# Mutating a minibinder against a nucleotidyltransferase family protein

The target was a nucleotidyltransferase family protein from Gammaproteobacteria.

Target sequence: MRAMILAAGCGERMRPLTDKTPKSMLEVNGKPLIQYHVENLVQSGIADIVINHAEFGDQIEDYLGDGHIYGARIVYSAEEDKLLDTAGGIVKALPLLGDEPFVSVNADIWTDFSFQQLSDLCLDRSDEDRSNRLAHIILVDNPAHNLQGDFSLSGDKVLNEGEPMLTFSGISIFRTEFFEDCSSGIASLAPMIRQAAAQGWVTGSHYQGEWQDIGTPERLQSLRQGFDHM

Starting binder sequence: MPRREEILIRAGYSPEVARALSQFAEEEYRRKYGDVEPLSRDQISELLHDLRRFAREELGVFLEFLVAYEFVKEFKREQ

Predicted complex (target, then binder):
């Protein structure tokens, strides 16, 4: 099984912290955000990792190398146009991801989620009861900056409406068929998930452990201060 | 003062720490890489990790990534 770390975000909301470095290289407890994901994927038995990048991508490549230090095998998908958005970056990287289901994780989150839970799902085409399932997404409780949420769950079915609404964590497993009709270029992931959920093609789980999206300097500062008081 | 040490001083590290980091980097480079220039991507990655580990474990200092990266990238221009 392969995984993709989505590290091509420009980090505008993180300025000035991102004036000279990518958001994914910002540090918590002395470790870059992206390194937590590499290590957690390897600990979950997922050592084949694709990482996309755009602005300052050479810093990511120079820091992580080929991944052997972590027990990983890392290949990079360099995006010269930082306007591809999340799904556009995945589509560009599909030749590196192969034909089997792959884990996807946003680099700008901090979590203790075990990716083994996704590798155990096995989004296999041979499961005839689940032959139309193209994705499984991890939902979390709504953070203060997204109180309305993104999706609801009915059992394991992801719905675009309902109670309670939960927040998409940026953690998923996809079959490559999820992206089959997505043309190259700019494409957002959230609208594609909503369209697939409306067709009944998306399952999900509610994770209640530690998760934060590090989208502003204030949220990064908050997370860092949590470690200072431990 | 070597340009590499100046990077560390400007980032707020003491002259004593800056000298220790510079000395470690020079000896590690010579020991592992000899006269190789420029370093490959994986050699840069290895030196970055060794330097940050040395800072943490031997000097009790947190060496920020961007500071370490700029320091390592300047290494080849002055040697």
């Amino acid at each position: 099984m392969r995984a993709m770390i989505l590290a091509a975000g420009c980090g505008e909301r993180m300025r000035p912290l991102t004036d000279k470095t990518p958001k994914s290289m910002l540090e918590v407890n002395g470790k870059p955000l992206i390194q937590y994901h590499v290590e957690n994927l390897v600990q979950s038995g997922i050592a084949d990792i694709v990482i996309n990048h755009a602005e300052f991508g050479d810093q990511i490549e120079d820091y992580l190398g080929d991944g052997h230090i972590y027990g990983a095998r890392i290949v990079y998908s360099a995006e010269e146009d930082k306007l591809l958005d999340t799904a556009g970056g995945i589509v560009k990287a599909l030749p590196l991801l192969g034909d089997e289901p792959f884990v996807s994780v946003n680099a700008d989150i901090w979590t203790d989620f075990s990716f083994q839970q996704l590798s155990d799902l096995c989004l296999d085409r041979s499961d005839e009861d689940r032959s139309n399932r193209l994705a499984h997404i991890i939902l979390v409780d709504n953070p203060a900056h997204n109180l309305q949420g993104d999706f609801s769950l009915s059992g394991d079915k992801v719905l675009n409406e309902g109670e309670p609404m939960l927040t998409f964590s940026g953690i998923s497993i996809f079959r490559t068929e999820f992206f089959e009709d997505c043309s190259s270029g700019i494409a957002s992931l959230a609208p594609m998930i909503r369209q697939a959920a409306a067709q009944g093609w998306v399952t999900g789980s509610h994770y209640q452990g530690e998760w934060q999206d590090i989208g502003t300097p204030e949220r990064l500062q908050s997370l860092r201060q949590g470690f200072d008081h431990m | 003062m070597p340009r590499r040490e100046e990077i560390l001083i400007r980032a707020g590290y003491s002259p004593e720490v800056a000298r220790a980091l510079s000395q470690f980097a020079e000896e590690e480079y010579r020991r592992k890489y000899g006269d190789v220039e420029p370093l490959s991507r994986d050699q840069i990655s290895e030196l970055l990790h060794d330097l940050r580990r040395f800072a943490r474990e031997e000097l009790g200092v947190f060496l920020e990534f961007l500071v370490a990266y700029e320091f390592v990238k300047e290494f080849k221009r002055e040697q």

All structures and outcomes described here are a structural model's predictions, plausible but untested by experiment.

## R41K

Replacing R41 with lysine, in the binder's helix 3, gave a mutant expected to be a weaker binder than the starting sequence. Arginine had formed a salt bridge with target E61 and rested against E61 and G65. Lysine preserved the bridge but no longer touched G65, which suggested that arginine's longer reach and broader tip mattered as well as its charge.

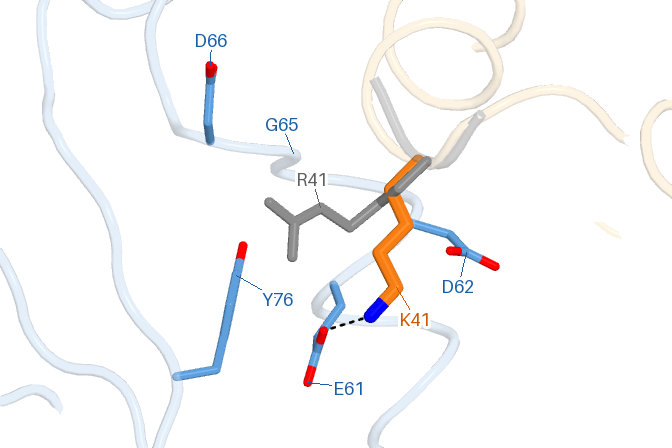
R41K near target E61, D62, G65 and D66, with the old side chain in gray, the new one in orange and target residues in blue. The close-ups each come from a single predicted structure, whose polar contacts are dashed; some don't hold up in repeat predictions, and the text doesn't count them.

## Y69H

Y69H, in helix 4, came out behind the parent sequence in the prediction. Like tyrosine, histidine lay against target Q59 and D62 and hydrogen-bonded to D62. Elsewhere, binder K73 and K76 gained salt bridges to target D58 and D62, respectively, while binder R52 lost its hydrogen bond to the target's G30 backbone and binder F65 lost its backbone bond to target E27. Those losses may have outweighed the new charge pairs.

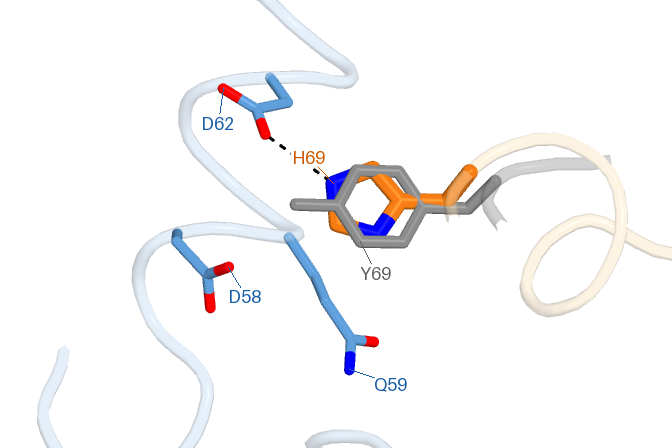
Y69H beside target D58, Q59 and D62.

## S45I

The predicted effect of S45I, in helix 3, was strongly negative. Serine had sat close to the target's main chain, with a backbone-to-backbone hydrogen bond to D62 and a further bond to the backbone of Y63. The model could not place the mutant reliably, so its contacts were unknown. Isoleucine is branched and has no hydroxyl, and it plausibly fitted badly in so close and polar a spot.

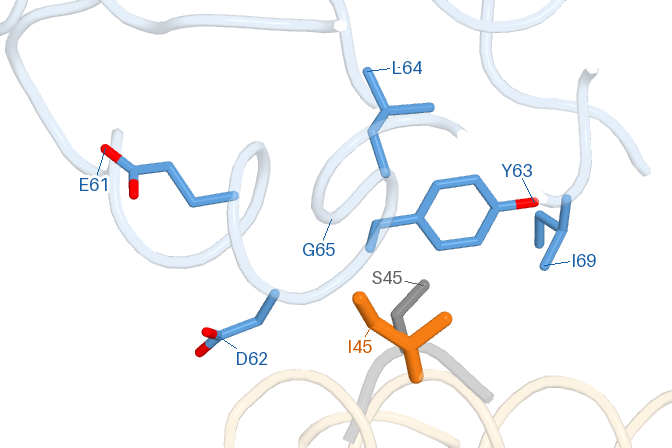
S45I with target D62, Y63, L64, G65 and I69.

## S45N

With asparagine at the same position, the mutant was far less likely to bind, by the model. N45 still bonded to the target's Y63 backbone, but the main-chain bond to D62 disappeared. Binder D42 also let go of target D66, and binder R41 left target G65 while gaining a salt bridge to D62. Polarity alone was apparently insufficient, and the larger side chain may have pushed this end of the helix out of place.

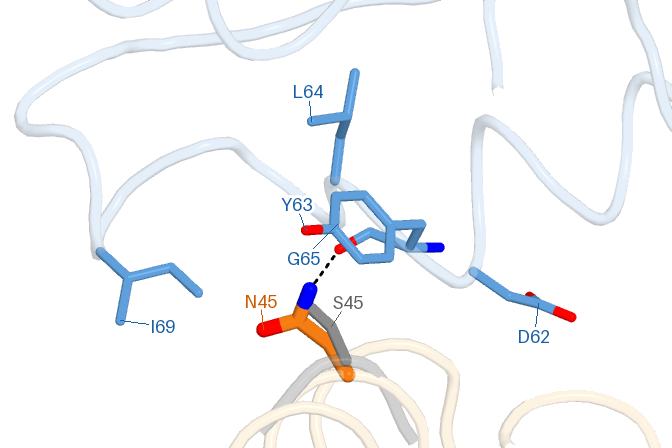
S45N among target D62, Y63, L64, G65 and I69.

## D42N

D42N, in helix 3, came out ahead in the prediction. Aspartate had hydrogen-bonded to the backbone of target D66, which held its negative charge close to that of D66. Asparagine kept the backbone bond, added a hydrogen bond to the D66 side chain and also touched target H68. An amide of nearly the same size had probably turned a repulsion into an attraction. The mutation became part of the parent sequence.

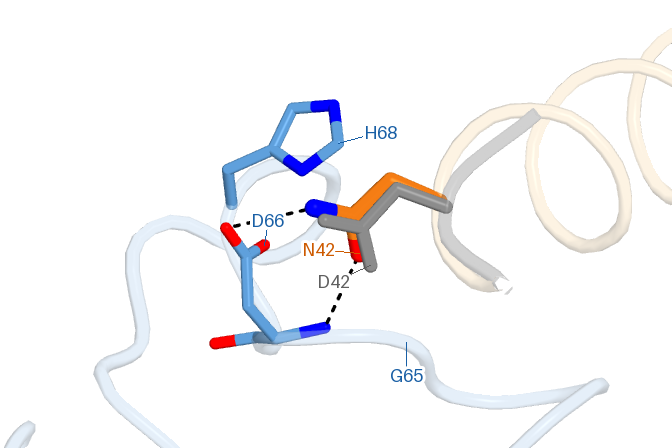
D42N next to target G65, D66 and H68.

## S45H

Made on the new parent sequence, the S45H mutant was expected to be a much weaker binder. Histidine kept the bond to the target's Y63 backbone and reached L64 and I69, but gave up the main-chain bond to D62. Binder N42 no longer rested on target D66, and binder E46 lost its hold on target H68. Added contacts from binder R41 and F65 did not compensate. Isoleucine, asparagine and histidine differ in chemistry but are all larger than serine, so lack of room was the simplest shared explanation.

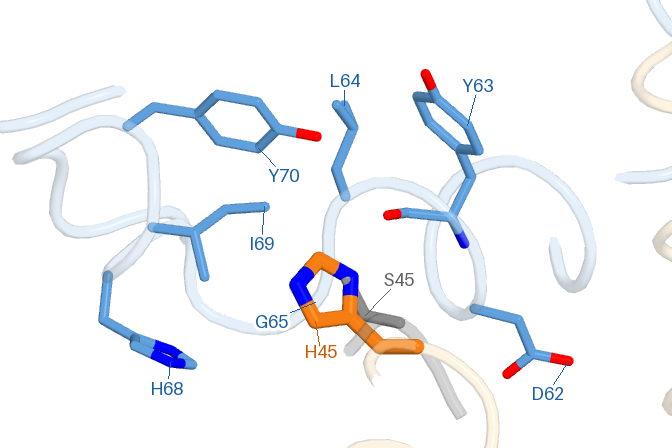
S45H with target D62, Y63, L64, H68 and I69.

## H49Q

Changing H49 to glutamine, further along helix 3, had a negative predicted effect. In the parent sequence, the histidine ring leaned on target I69. Glutamine instead lay against target Y63 and hydrogen-bonded to Y63 and Y70. Meanwhile, binder E46 and F62 lost their packing against target H68 and E27, respectively, and binder R52 lost its bond to the target's G30 backbone. The new hydrogen bonds seemed a poor trade for the ring's fit and these other contacts.

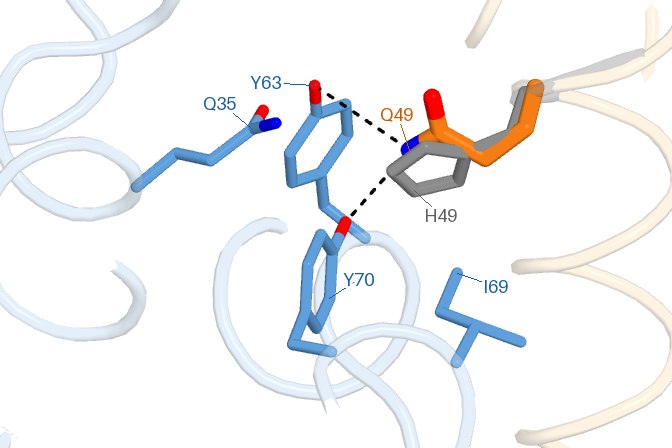
H49Q beside target Y63, I69 and Y70.

## N42H

The N42H mutant fell far behind the parent sequence in the prediction. Histidine still touched target H68 but lost all of asparagine's interactions with D66, and binder E46 also separated from H68. A new salt bridge between binder K73 and target D62 did not make up the difference. Both aspartate and asparagine had bonded to the D66 backbone, so the bulkier ring probably had the wrong shape for this part of helix 3.

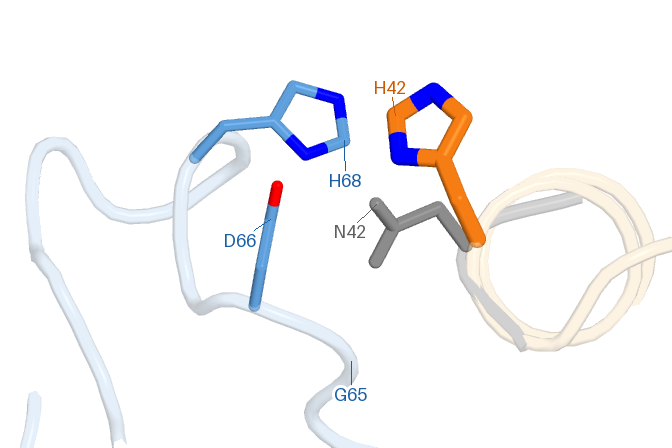
N42H near target G65, D66 and H68.

## F62D

F62D, in the binder loop before helix 4, came out about level in the prediction and was not kept. Phenylalanine had covered target E27 and G30, whereas aspartate made no lasting contact with the target. Binder L66 also lost touch with target K20. That so drastic a change in chemistry made little difference suggested that the ring contributed little.

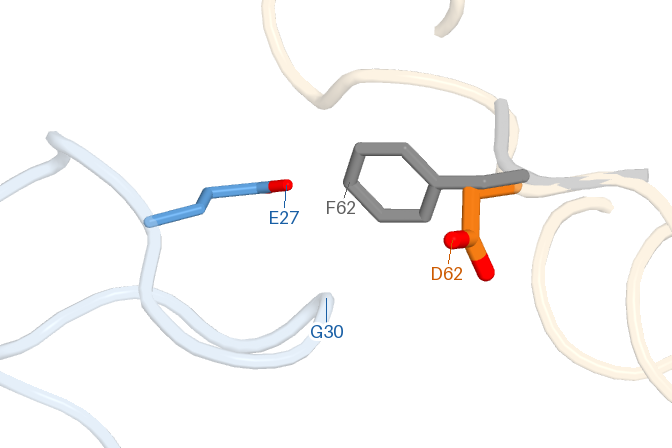
F62D with target E27 and G30.

## F65W

By the model, enlarging F65 to tryptophan in helix 4 made the design less likely to bind. Phenylalanine had nestled against target M25, Q59 and Y63, with its backbone hydrogen-bonded to E27. Tryptophan retained that packing, extended it to E27 and bonded to the M25 backbone. However, the hydrogen bond to E27 was gone, as was the contact between binder L66 and target K20. Accommodating the larger ring may have shifted the start of the helix.

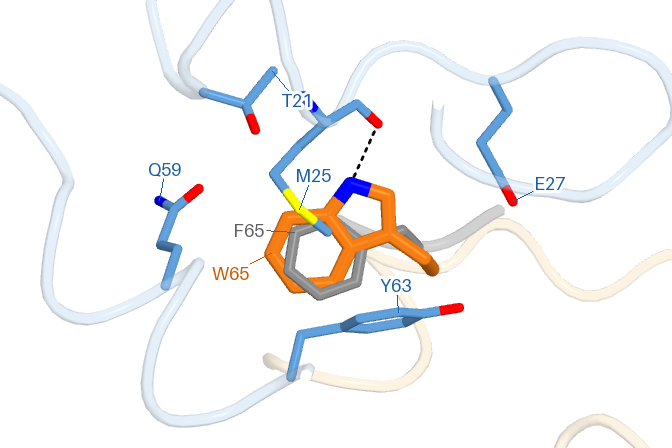
F65W among target M25, E27, Q59 and Y63.

## E64Y

The loop mutation E64Y had a large negative predicted effect. Glutamate had only grazed target E27, and the model found no dependable placement for the tyrosine mutant. The contacts therefore did not explain the size of the loss.

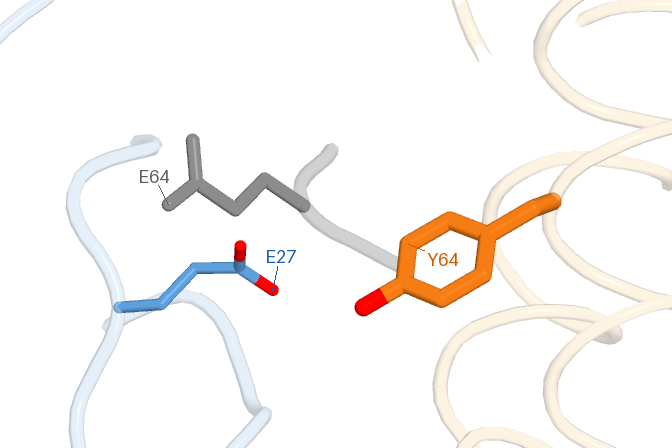
E64Y near target E27, with the mutant overlaid on the pose of the parent sequence.

## R52F

Phenylalanine in place of R52, in helix 3, was expected to give a weaker binder. Arginine had formed a salt bridge with target E27 and hydrogen bonds to Y63 and the G30 backbone. The uncharged ring merely lay against Y63. Binder R41 shifted from target G65 to D62, and binder E46 reached target I69, but these changes apparently could not replace the lost polar interactions.

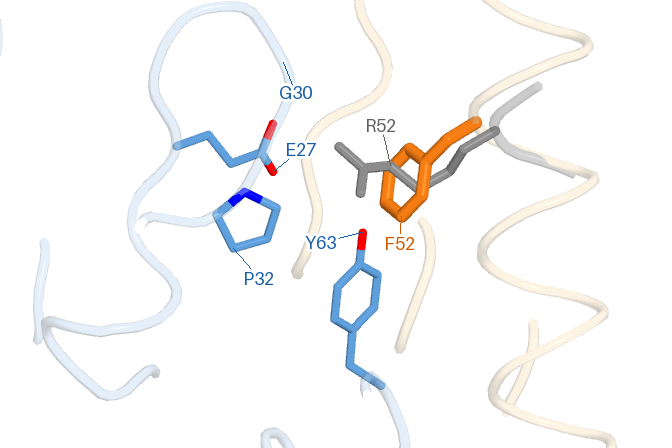
R52F beside target E27, G30, P32 and Y63.

## R52K

Lysine in place of R52 was expected to give a stronger binder. It preserved the salt bridge to target E27 and the bond to the G30 backbone, and it rested against Y63 where arginine had made a hydrogen bond. Binder R41 again traded target G65 for a salt bridge with D62, and binder E46 again reached target I69. Binder I44 and F62 lost contact with target D62 and E27, respectively.

Because the R41 and E46 changes had also accompanied R52F, they were unlikely to explain the gain alone. More probably, lysine suited the site by combining packing against Y63 with a charged tip for E27. R52K joined D42N in the parent sequence.

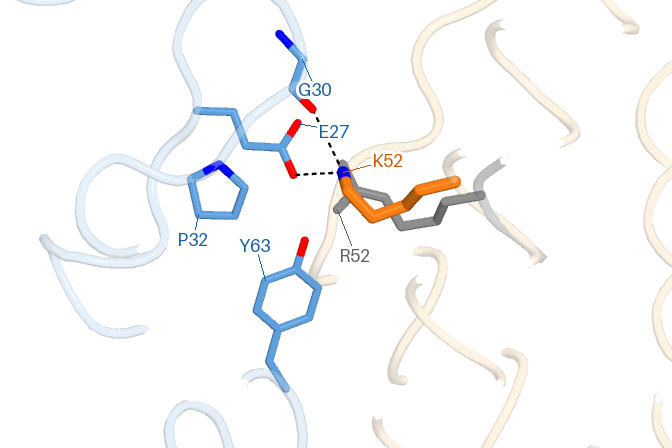
R52K beside target E27, G30, P32 and Y63.

## Y69L

The prediction put Y69L, in helix 4, behind the updated parent sequence. Leucine maintained the packing against target Q59 and D62, but its side chain could not hydrogen-bond to D62. Histidine had kept that bond and also fallen behind, so the position seemed to favor tyrosine's combination of a large ring and a polar tip.

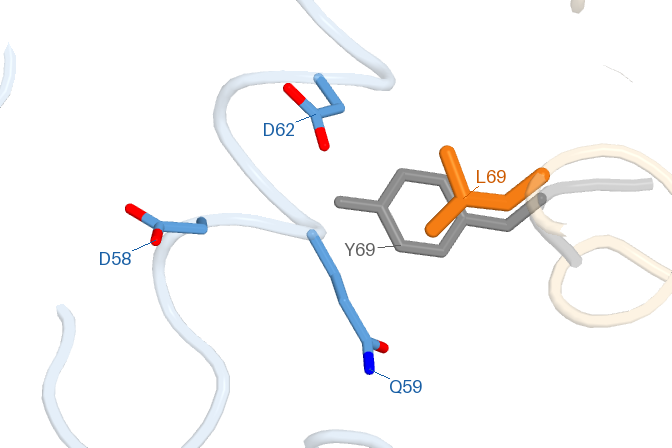
Y69L near target D58, Q59 and D62.

## A11G

The predicted effect of A11G, in helix 1, was roughly neutral, and alanine was retained. Neither residue made a persistent contact with the target, although binder L66 lost touch with target T21 in the mutant. Glycine often destabilizes helices, but no clear cost appeared here.

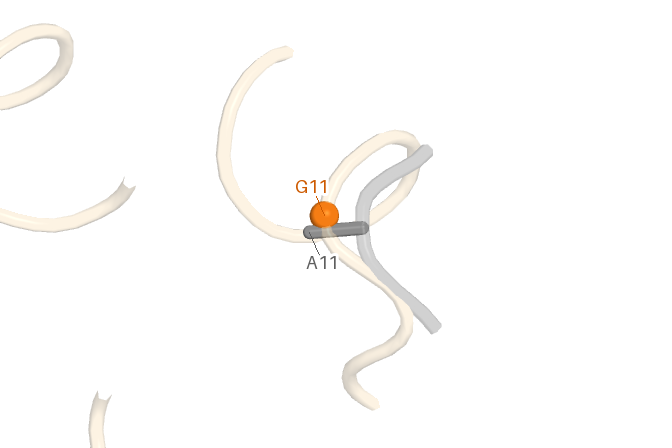
A11G, with no target residue close enough to be drawn.

## E64D

Shortening the loop residue E64 to aspartate left the design about as likely to bind, by the model, and the parent sequence stayed unchanged. Where glutamate had brushed target E27, aspartate placed its negative charge near that acidic residue. The salt bridge from binder K73 to target D62 was also lost. Neither change carried an evident penalty, so this position tolerated a smaller acid much better than it had tolerated tyrosine.

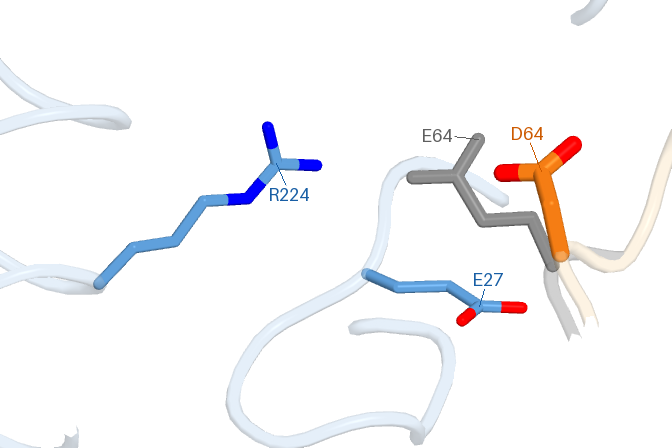
E64D with target E27 and R224.

## D42N/R52K

The best design carried D42N/R52K. It came out far ahead of the starting sequence in the prediction, and its interface was modelled with confidence.

Final binder sequence: MPRREEILIRAGYSPEVARALSQFAEEEYRRKYGDVEPLSRNQISELLHDLKRFAREELGVFLEFLVAYEFVKEFKREQ

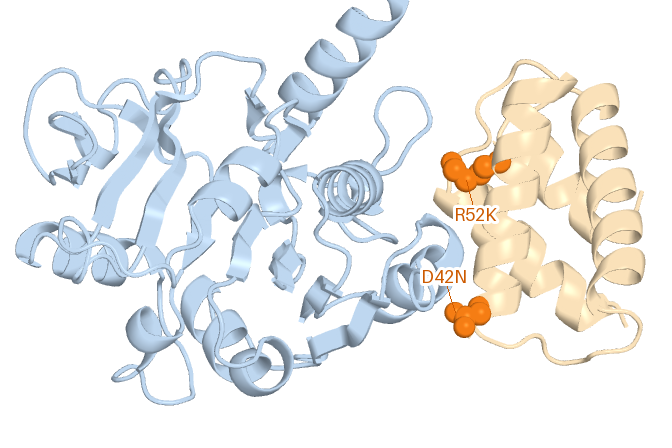
The whole final complex, with the target in pale blue, the binder in pale orange and the D42N/R52K side chains as orange spheres.

## What this target wanted from a binder

The predictions favored an interface carried by helices 3 and 4, with positive charges facing the target's acidic residues. Arginine was preferred at binder position 41, opposite target D58, E61 and D62, and lysine at 52, opposite target E27 and Y63, so the two were not interchangeable. Beside target D66, position 42 did best with a compact, neutral amide. Position 45 favored a small serine, which probably let the two backbones meet.

Rings of the appropriate size and polarity were also favored: binder H49 against target Y63, I69 and Y70, binder F65 against target M25, Q59 and Y63, and binder Y69 against target Q59 and D62. Binder E46, L48, L66 and K73 made contacts too, but were never mutated. Positions 11 and 62 tolerated the substitutions tried.

The predictions argued most strongly against extra bulk at binder position 45, histidine at 42 and tyrosine at 64. They also disfavored an acid facing target D66, loss of the positive charge at binder position 52, and mutations that added side-chain contacts at the expense of existing backbone hydrogen bonds.